The target was a YecA family protein from Pseudomonadota, or possibly one domain of it: MFDDANGPKLIYSKYGGPIEEDGITVEVRIYRLETSNEWTLEVVDDTGTSTVWEGTFSSDREAFIEFKLTVEEEGMVTFLNDPLDSEVAPVVRH

The starting binder was a nanobody, numbered here sequentially along its chain: QVQLVESGGGLVQAGGSLRLSCAASGSLSSMKKVGWYRQAPGKQRELVAAIHGLTRIKYADSVKGRFTLSRDNAKNTVYLQMNSLKPEDTAVYYCNVEDTYSYWGQGTQVTVSS

Predicted starting complex, target first:
């Protein structure tokens, strides 16, 4: 099946775009296939690290609200490239 | 506390596929983060892909579109499907799970030859 190299295009929401908070800038991408009513939420940091919600949203506004709730709860840092930021499990001391 | 057993690594030709598995001794559905990191010789360990909470998957730019992270909560197992492999993907791949603490597997070698 070739002929779909330029298949259904993506429709991007105006709720998306670059957003800066707490000194961190991300690209919020809220999009759907033009053939679908289901929106995808993706957030990309400045290194290209992509955070994608597995589920879809019935409206672009609901996707944006989810982004705002995530920032409120976890901070913008949740979207950054995060190589080794957690405490390692305790070891026995002697 | 949490033990992680990795499998599925090996030698593969460029363009090939591998599927890594990581079986956990505890429930993965209660973890804040579950995923894979990798480290090539002489390089820093870097994120490959990770599930955050129950609904979000983070992918490094270098693997986006080629690697897919998934999990089977009934088997407490997380999978990394690696397609369109390149020599640059050669590394030791580590399973990582996190709650208050971070737990690591021993690593599995992936070698991609041209």
């Amino acid at each position: 099946m070739f002929d779909d190299a330029n298949g259904p295009k993506l429709i991007y929401s105006k709720y998306g775009g670059p957003i800066e908070e707490d000194g961190i800038t991300v690209e919020v991408r809220i999009y759907r296939l033009e053939t679908s009513n289901e929106w995808t939420l993706e957030v990309v940091d400045d290194t290209g690290t992509s955070t994608v919600w597995e589920g879809t949203f019935s409206s672009d506004r609901e996707a944006f609200i989810e982004f705002k709730l995530t920032v409120e709860e976890e901070g913008m840092v949740t979207f950054l490239n995060d190589p080794l930021d957690s405490e390692v499990a305790p070891v026995v001391r002697h | 506390q949490v033990q992680l057993v990795e499998s599925g690594g090996g030698l593969v030709q460029a363009g090939g596929s591998l599927r890594l598995s990581c079986a956990a001794s505890g429930s993965l559905s209660s973890m804040k983060k579950v995923g894979w990191y990798r480290q090539a010789p002489g390089k820093q360990r870097e994120l490959v892909a990770a599930i955050h909470g129950l609904t979000r998957i983070k992918y490094a730019d270098s693997v986006k579109g080629r690697f897919t992270l998934s999990r089977d909560n009934a088997k407490n197992t997380v999978y990394l499907q690696m397609n369109s492999l390149k020599p640059e993907d050669t590394a030791v791949y580590y399973c990582n799970v996190e709650d208050t603490y971070s737990y690591w597997g021993q690593g599995t070698q992936v070698t991609v030859s041209s």

Nothing was measured in a lab: every structure was computed, and every effect was called from a prediction.

The first step made two substitutions in the binder, T55S in CDR2 and T100I in CDR3. T55 had a backbone-to-backbone hydrogen bond with target E54, and T100 only grazed target E87. Given both, the binder was predicted to bind about as before, so the starting design remained the template. S55 kept the bond, which needs no particular side chain, and I100 found no lasting partner. Binder K64 traded a salt bridge with target E42 for a hydrogen bond to the backbone of target G48, and CDR3 lost some contacts.

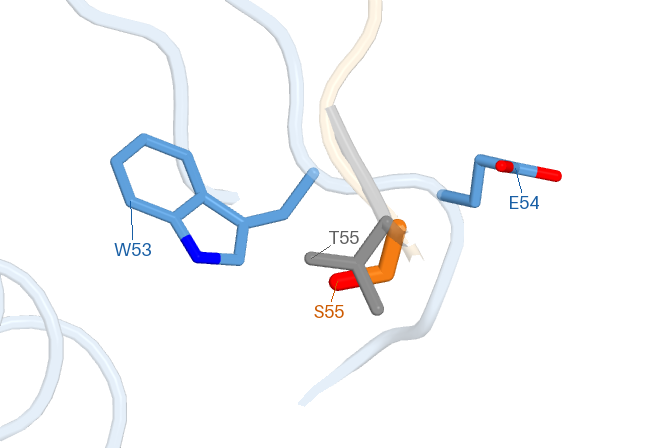
T55S beside target W53 and E54, with the old side chain in gray, the new one in orange and the target's residues in blue. Dashes in these pictures mark polar contacts in a single prediction; the text counts only contacts that most of the models share.

Next came Y103N, replacing a CDR3 ring that rested against target A89. The variant showed essentially unchanged predicted binding and was not kept. N103 made no stable contact, and binder S102 lost its backbone bonds to target E87 and A89, suggesting that this stretch contributed little.

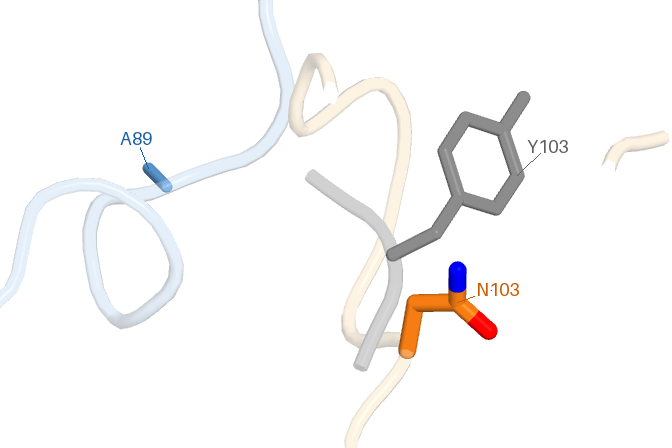
Y103N with target A89.

R56Q took us back to CDR2, where the arginine lay against target T51 and W53 and formed a salt bridge with E74 on a target helix. Modeling suggested that the binder lost a great deal of affinity, and the template stayed. No reliable bound arrangement emerged. Glutamine is shorter and neutral, so the loss of reach and charge was a plausible cause.

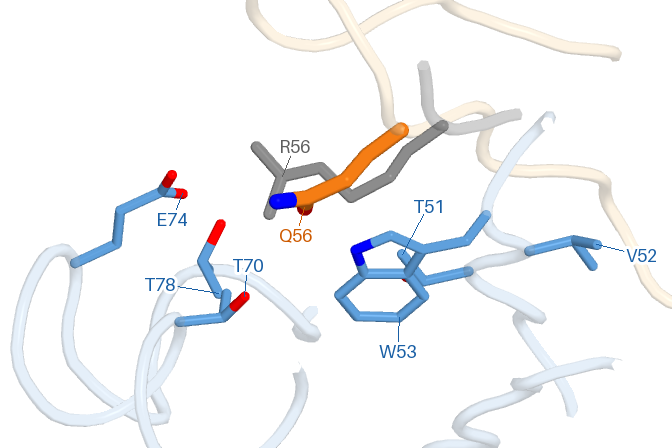
R56Q among target T51, V52, W53, T70, E74 and T78.

R56N put a still shorter amide in place of that arginine and its link to target E74. Bearing this substitution, the binder was expected to bind far less strongly, and it was set aside. It could not be placed with confidence, presumably because asparagine could neither make the salt bridge nor cover target W53 as arginine had.

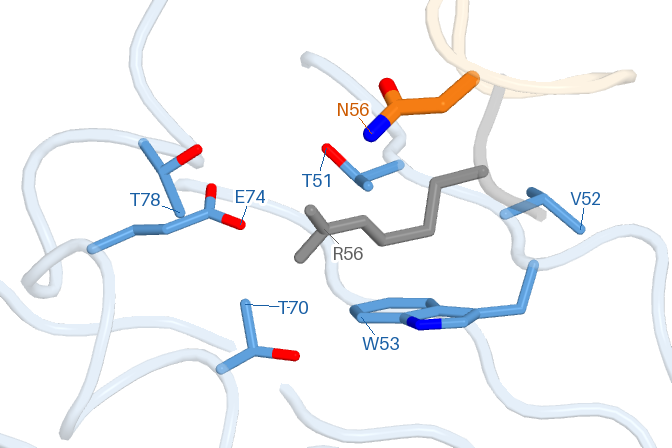
R56N with target T51, V52, W53, T70, E74 and T78.

S102D changed a CDR3 serine that touched target S86 and made backbone bonds with target E87 and A89. So, the variant versus the template: they were predicted to bind about the same, and the template stood. D102 had no steady partner. An acid might be unwelcome near this acidic stretch of the target, but the lost contacts seemed dispensable.

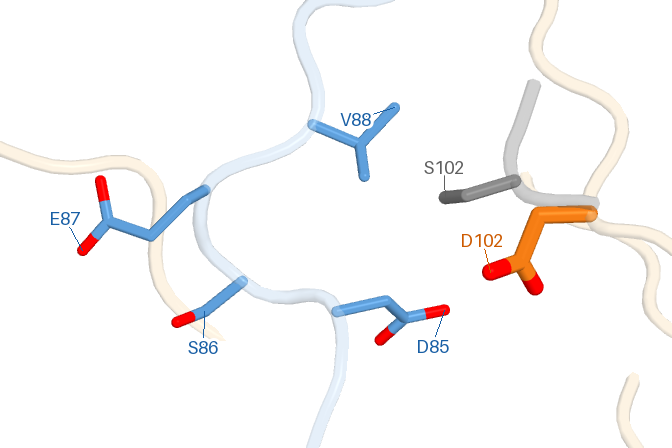
S102D near target D85, S86, E87 and V88.

The following step paired R56E with Y101P. Binder R56 was the partner of target E74, while Y101 leaned on target A89 and P90. The pair seemed to hurt predicted binding badly and was dropped. No trustworthy complex was obtained. Placing an acid opposite E74 could explain that, although the proline's share was not separated.

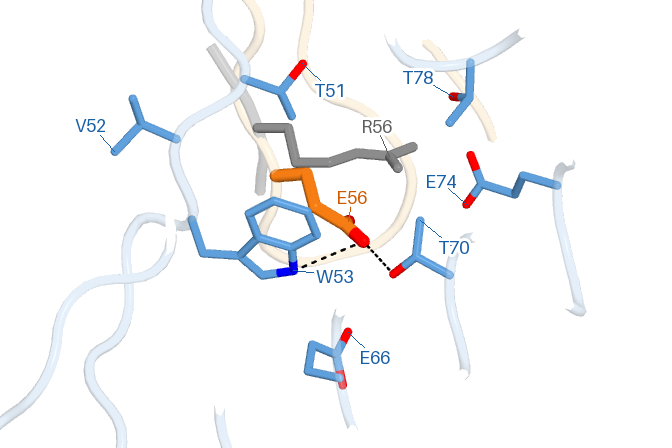
R56E with target T51, V52, W53, E66, T70, E74 and T78.

R56N then returned with Y101W, again replacing the arginine beside target W53 and E74 and the tyrosine on target A89 and P90. Given these, the binder was predicted to bind far worse, leaving the template in place. Its position was again uncertain. R56N had done this alone, and a larger ring in CDR3 evidently did not rescue it.

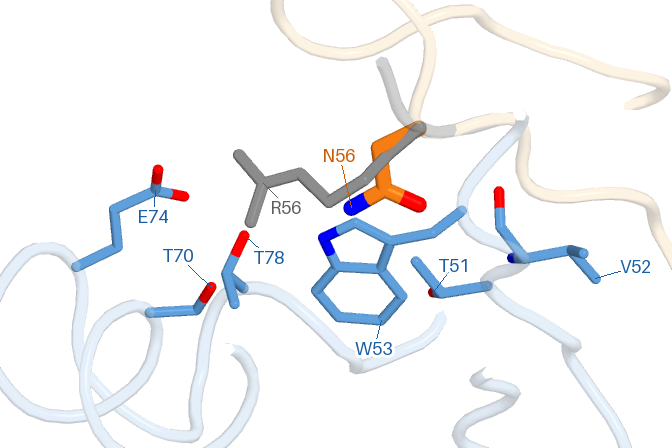
R56N, with the variant laid onto the earlier design's pose, among target T51, V52, W53, T70, E74 and T78.

Y101V and S102T altered neighboring CDR3 residues that together touched target S86, E87, A89 and P90. The variant showed about the same computed binding and was not adopted. Neither new residue held on to the target, and binder Y103 left target A89 too. The interface apparently depended on something other than this loop.

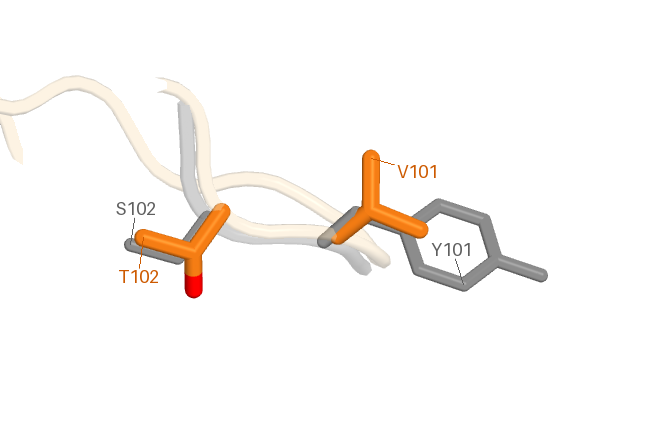
S102T and Y101V, with the old binder laid onto the new pose and no target residue close enough to be drawn.

Then came E98N with S102W. Binder E98 touched and hydrogen-bonded to target S86 but sat near the like charge of target D85, and S102 lay along target S86, E87 and A89. Modeling suggested that the binder roughly retained its affinity, so the template was unchanged. N98 made no lasting contact, W102 settled against target L84, D85 and S86, and binder Y101 moved from target A89 to R93. CDR3 seemed able to exchange contacts without profiting from them.

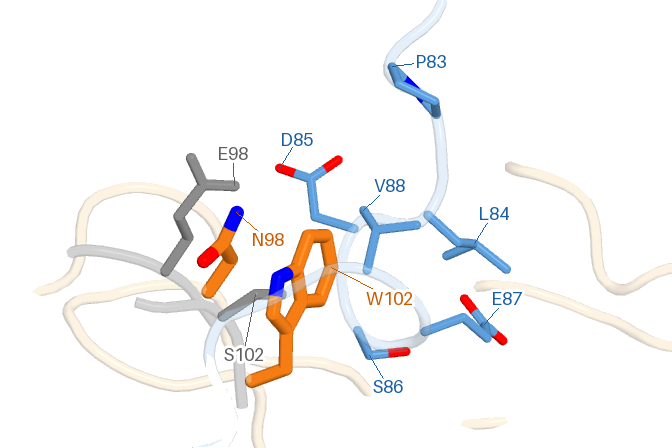
S102W and E98N alongside target P83, L84, D85, S86, E87 and V88.

R56A was combined with I57T in CDR2. The arginine spanned target T51, W53 and E74, while the isoleucine made a backbone bond with target V52 and lay against target E54. Bearing both, the binder was predicted to bind much less strongly and was discarded. No convincing pose was found. That fitted the earlier replacements of R56, though I57T may have contributed.

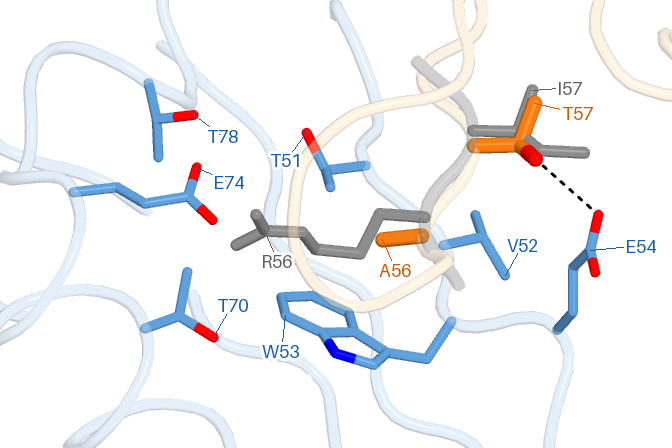
R56A and I57T with target T51, V52, W53, E54, T70, E74 and T78.

Y59T changed a CDR2 residue whose contact was a backbone bond with S50, on a target strand. Against the template, this variant was predicted to bind far tighter, and it became the new template. T59 kept the bond, binder K58 gained packing against target F79, and CDR3 shed several contacts. Threonine favors extended strands and may have helped this segment sit along the target's strand, but its own contacts did not explain the gain.

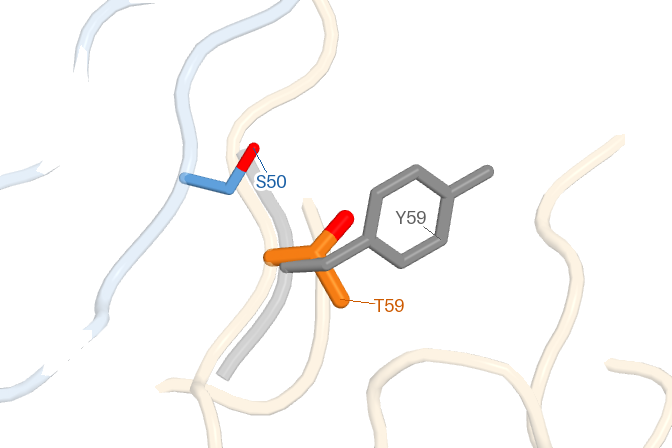
Y59T next to target S50.

On that background came L54I and I57T. Binder L54 only brushed target E54, while I57 packed against it and bonded to the backbone of target V52. The pair seemed to hurt predicted binding and was not retained. The binder shifted, I54 still only brushed the target, and T57 kept the backbone bond but lost the packing. The smaller, more polar side chain may have been responsible, though neither substitution was tried alone.

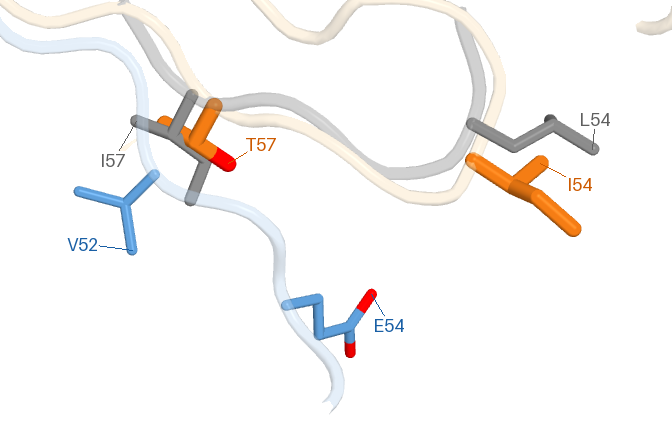
I57T and L54I with target V52 and E54.

T59V swapped a hydroxyl for a methyl on the residue whose backbone bonded to target S50. Given this substitution, the binder was expected to bind worse, so threonine stayed. The backbone bond survived, leaving the contacts silent on the cause. Valine has nearly the same shape and also favors strands, so threonine's polarity probably mattered too.

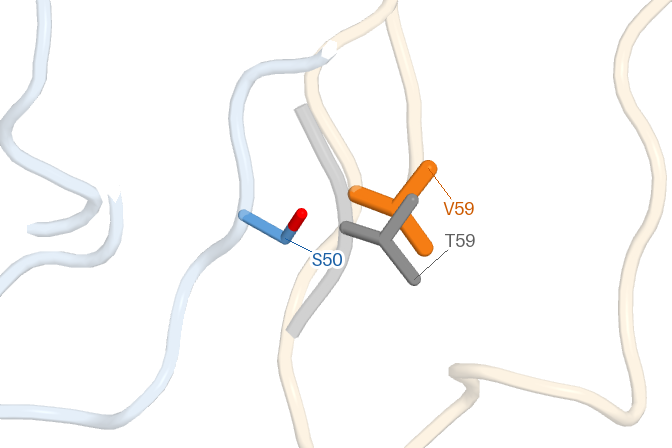
T59V beside target S50.

I57Y and K58R came next. Binder I57 met target V52 and E54, while K58 lay against target T49 and F79 and hydrogen-bonded to the backbone of target T78 and L80. The variant showed much poorer predicted binding and was left behind. Y57 preserved the old contacts, and R58 moved from target T49 to T51, adding hydrogen bonds to T51 and the F79 backbone. The contacts did not account for the loss, and the added bonds were no guarantee of a better fit.

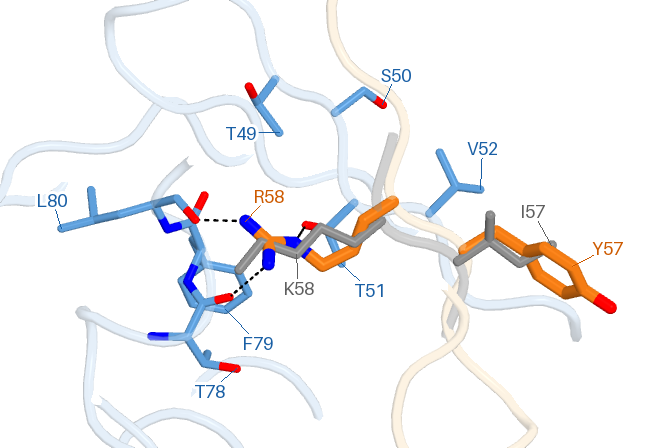
K58R and I57Y among target T49, S50, T51, V52, T78, F79 and L80.

I57Y was also tried with T55I, replacing residues whose backbones paired with target V52 and E54, respectively. Modeling suggested a large loss of affinity, and the template held. Both bonds persisted, Y57 still lay against target E54, and I55 added packing on target W53, so again the contacts gave no explanation. Tyrosine at 57 was common to both steps, which made its bulk a suspect without proving the case.

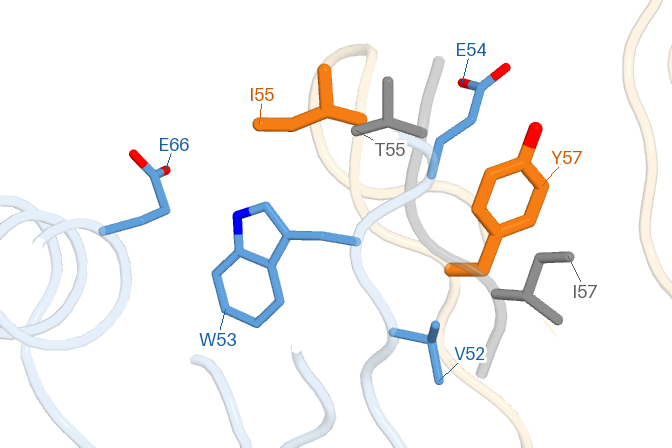
I57Y and T55I with target V52, W53, E54 and E66.

The next step combined G53R in CDR2 with Y103Q in CDR3, where neither old residue was in steady contact with the target. Bearing both, the binder was predicted to bind more strongly, and it became the template. R53 packed against target E74 and formed a salt bridge with it, while Q103 stayed unengaged. Another positive charge at the acid already held by binder R56 was an attractive explanation, although G53R was never isolated.

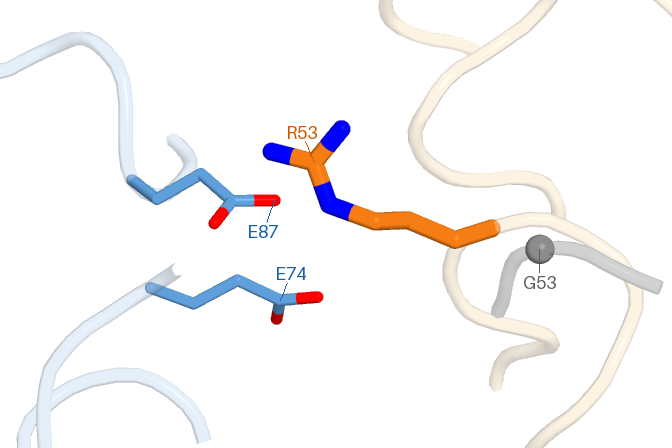
G53R with target E74 and E87.

H52I in CDR2 and S102E in CDR3 likewise replaced residues that had no stable contact in the template. So, variant versus template: the variant was computed to bind tighter, and both substitutions were carried forward. The binder shifted, I52 just reached target T78, E102 found no regular partner, and framework residue W104 of the binder left target L84. The new seating may have helped, but the contacts did not show which substitution mattered.

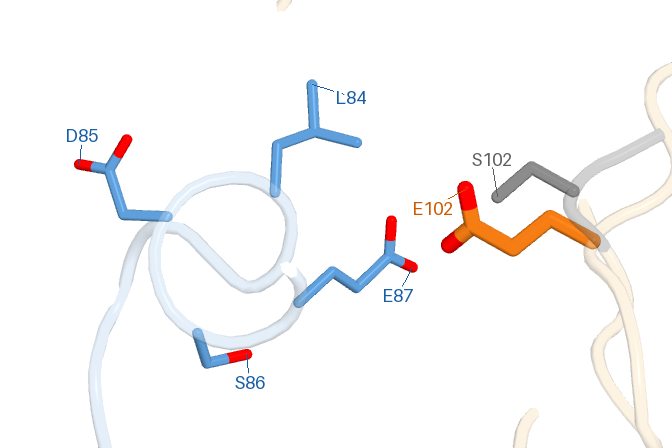
S102E near target L84, D85, S86 and E87.

R56P was then paired with E102D. Binder E102 had no steady contact, while R56 lay on target T51 and W53, bridged to E74 and now also hydrogen-bonded to target T78. The pair seemed to hurt predicted binding severely and was not kept. No dependable complex emerged, even with binder R53 present. Losing R56 was the likelier cause, and proline could also have distorted the backbone beside the target's strand.

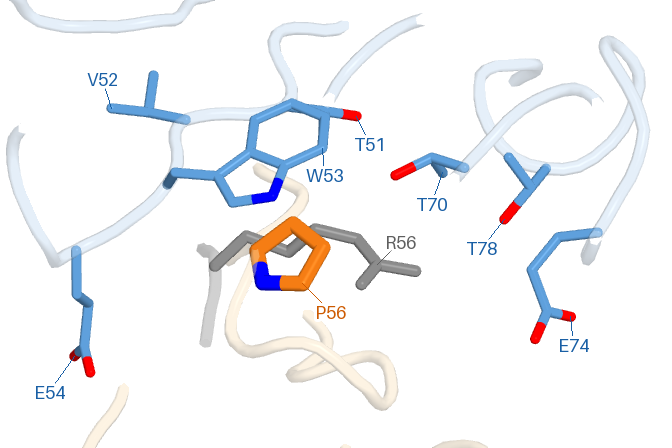
R56P with target T51, V52, W53, E54, T70, E74 and T78.

T59Y restored the original tyrosine at the position that bonded to the backbone of target S50. With it, the binder was predicted to bind worse, and threonine remained. The bond was intact once more. Taken with the valine result, this suggested a preference for a side chain that is both small and polar.

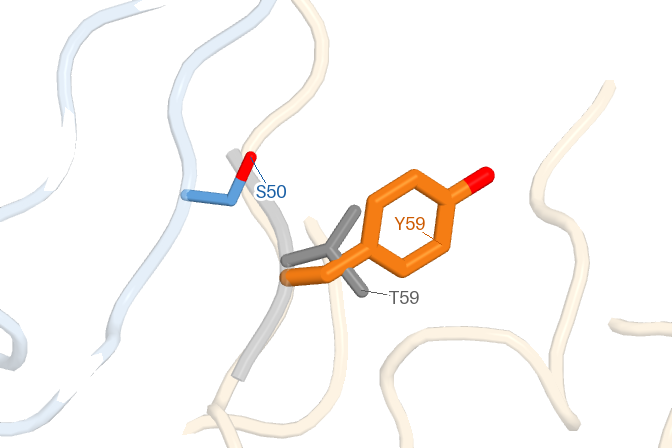
T59Y with target S50.

The best design overall carried H52I, G53R, Y59T, S102E and Y103Q. It was predicted to bind far better than the start, with a confidently modeled interface that also included a salt bridge from binder framework residue R71 to target E54.

Its sequence was: QVQLVESGGGLVQAGGSLRLSCAASGSLSSMKKVGWYRQAPGKQRELVAAIIRLTRIKTADSVKGRFTLSRDNAKNTVYLQMNSLKPEDTAVYYCNVEDTYEQWGQGTQVTVSS

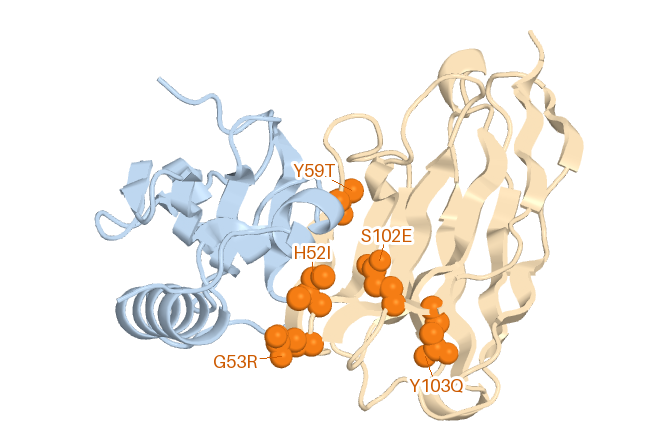
The whole final complex, with the target in pale blue, the binder in pale orange and the side chains that differ from the start as orange spheres.

So what did this target want? The predictions favored a CDR2 running alongside it, with the backbones of binder positions 55, 57 and 59 bonded to target E54, V52 and S50. They favored arginine at 56, long enough to cover target T51 and W53 and positively charged to meet E74, and threonine at 59 over valine or tyrosine. Isoleucine at 57 and lysine at 58, the latter reaching target T78, F79 and L80, were best left alone. Arginine at 53 and isoleucine at 52 belonged to favored pairs, without individual proof. At the edge, binder framework residues D61 and K64 met target G48 and S50.

The predictions argued most firmly against replacing R56, and cautioned against tyrosine or threonine at 57, each tried only in combination. CDR3 tolerated varied side chains and had no steady contacts in the final model, so the computed grip rested mainly on CDR2.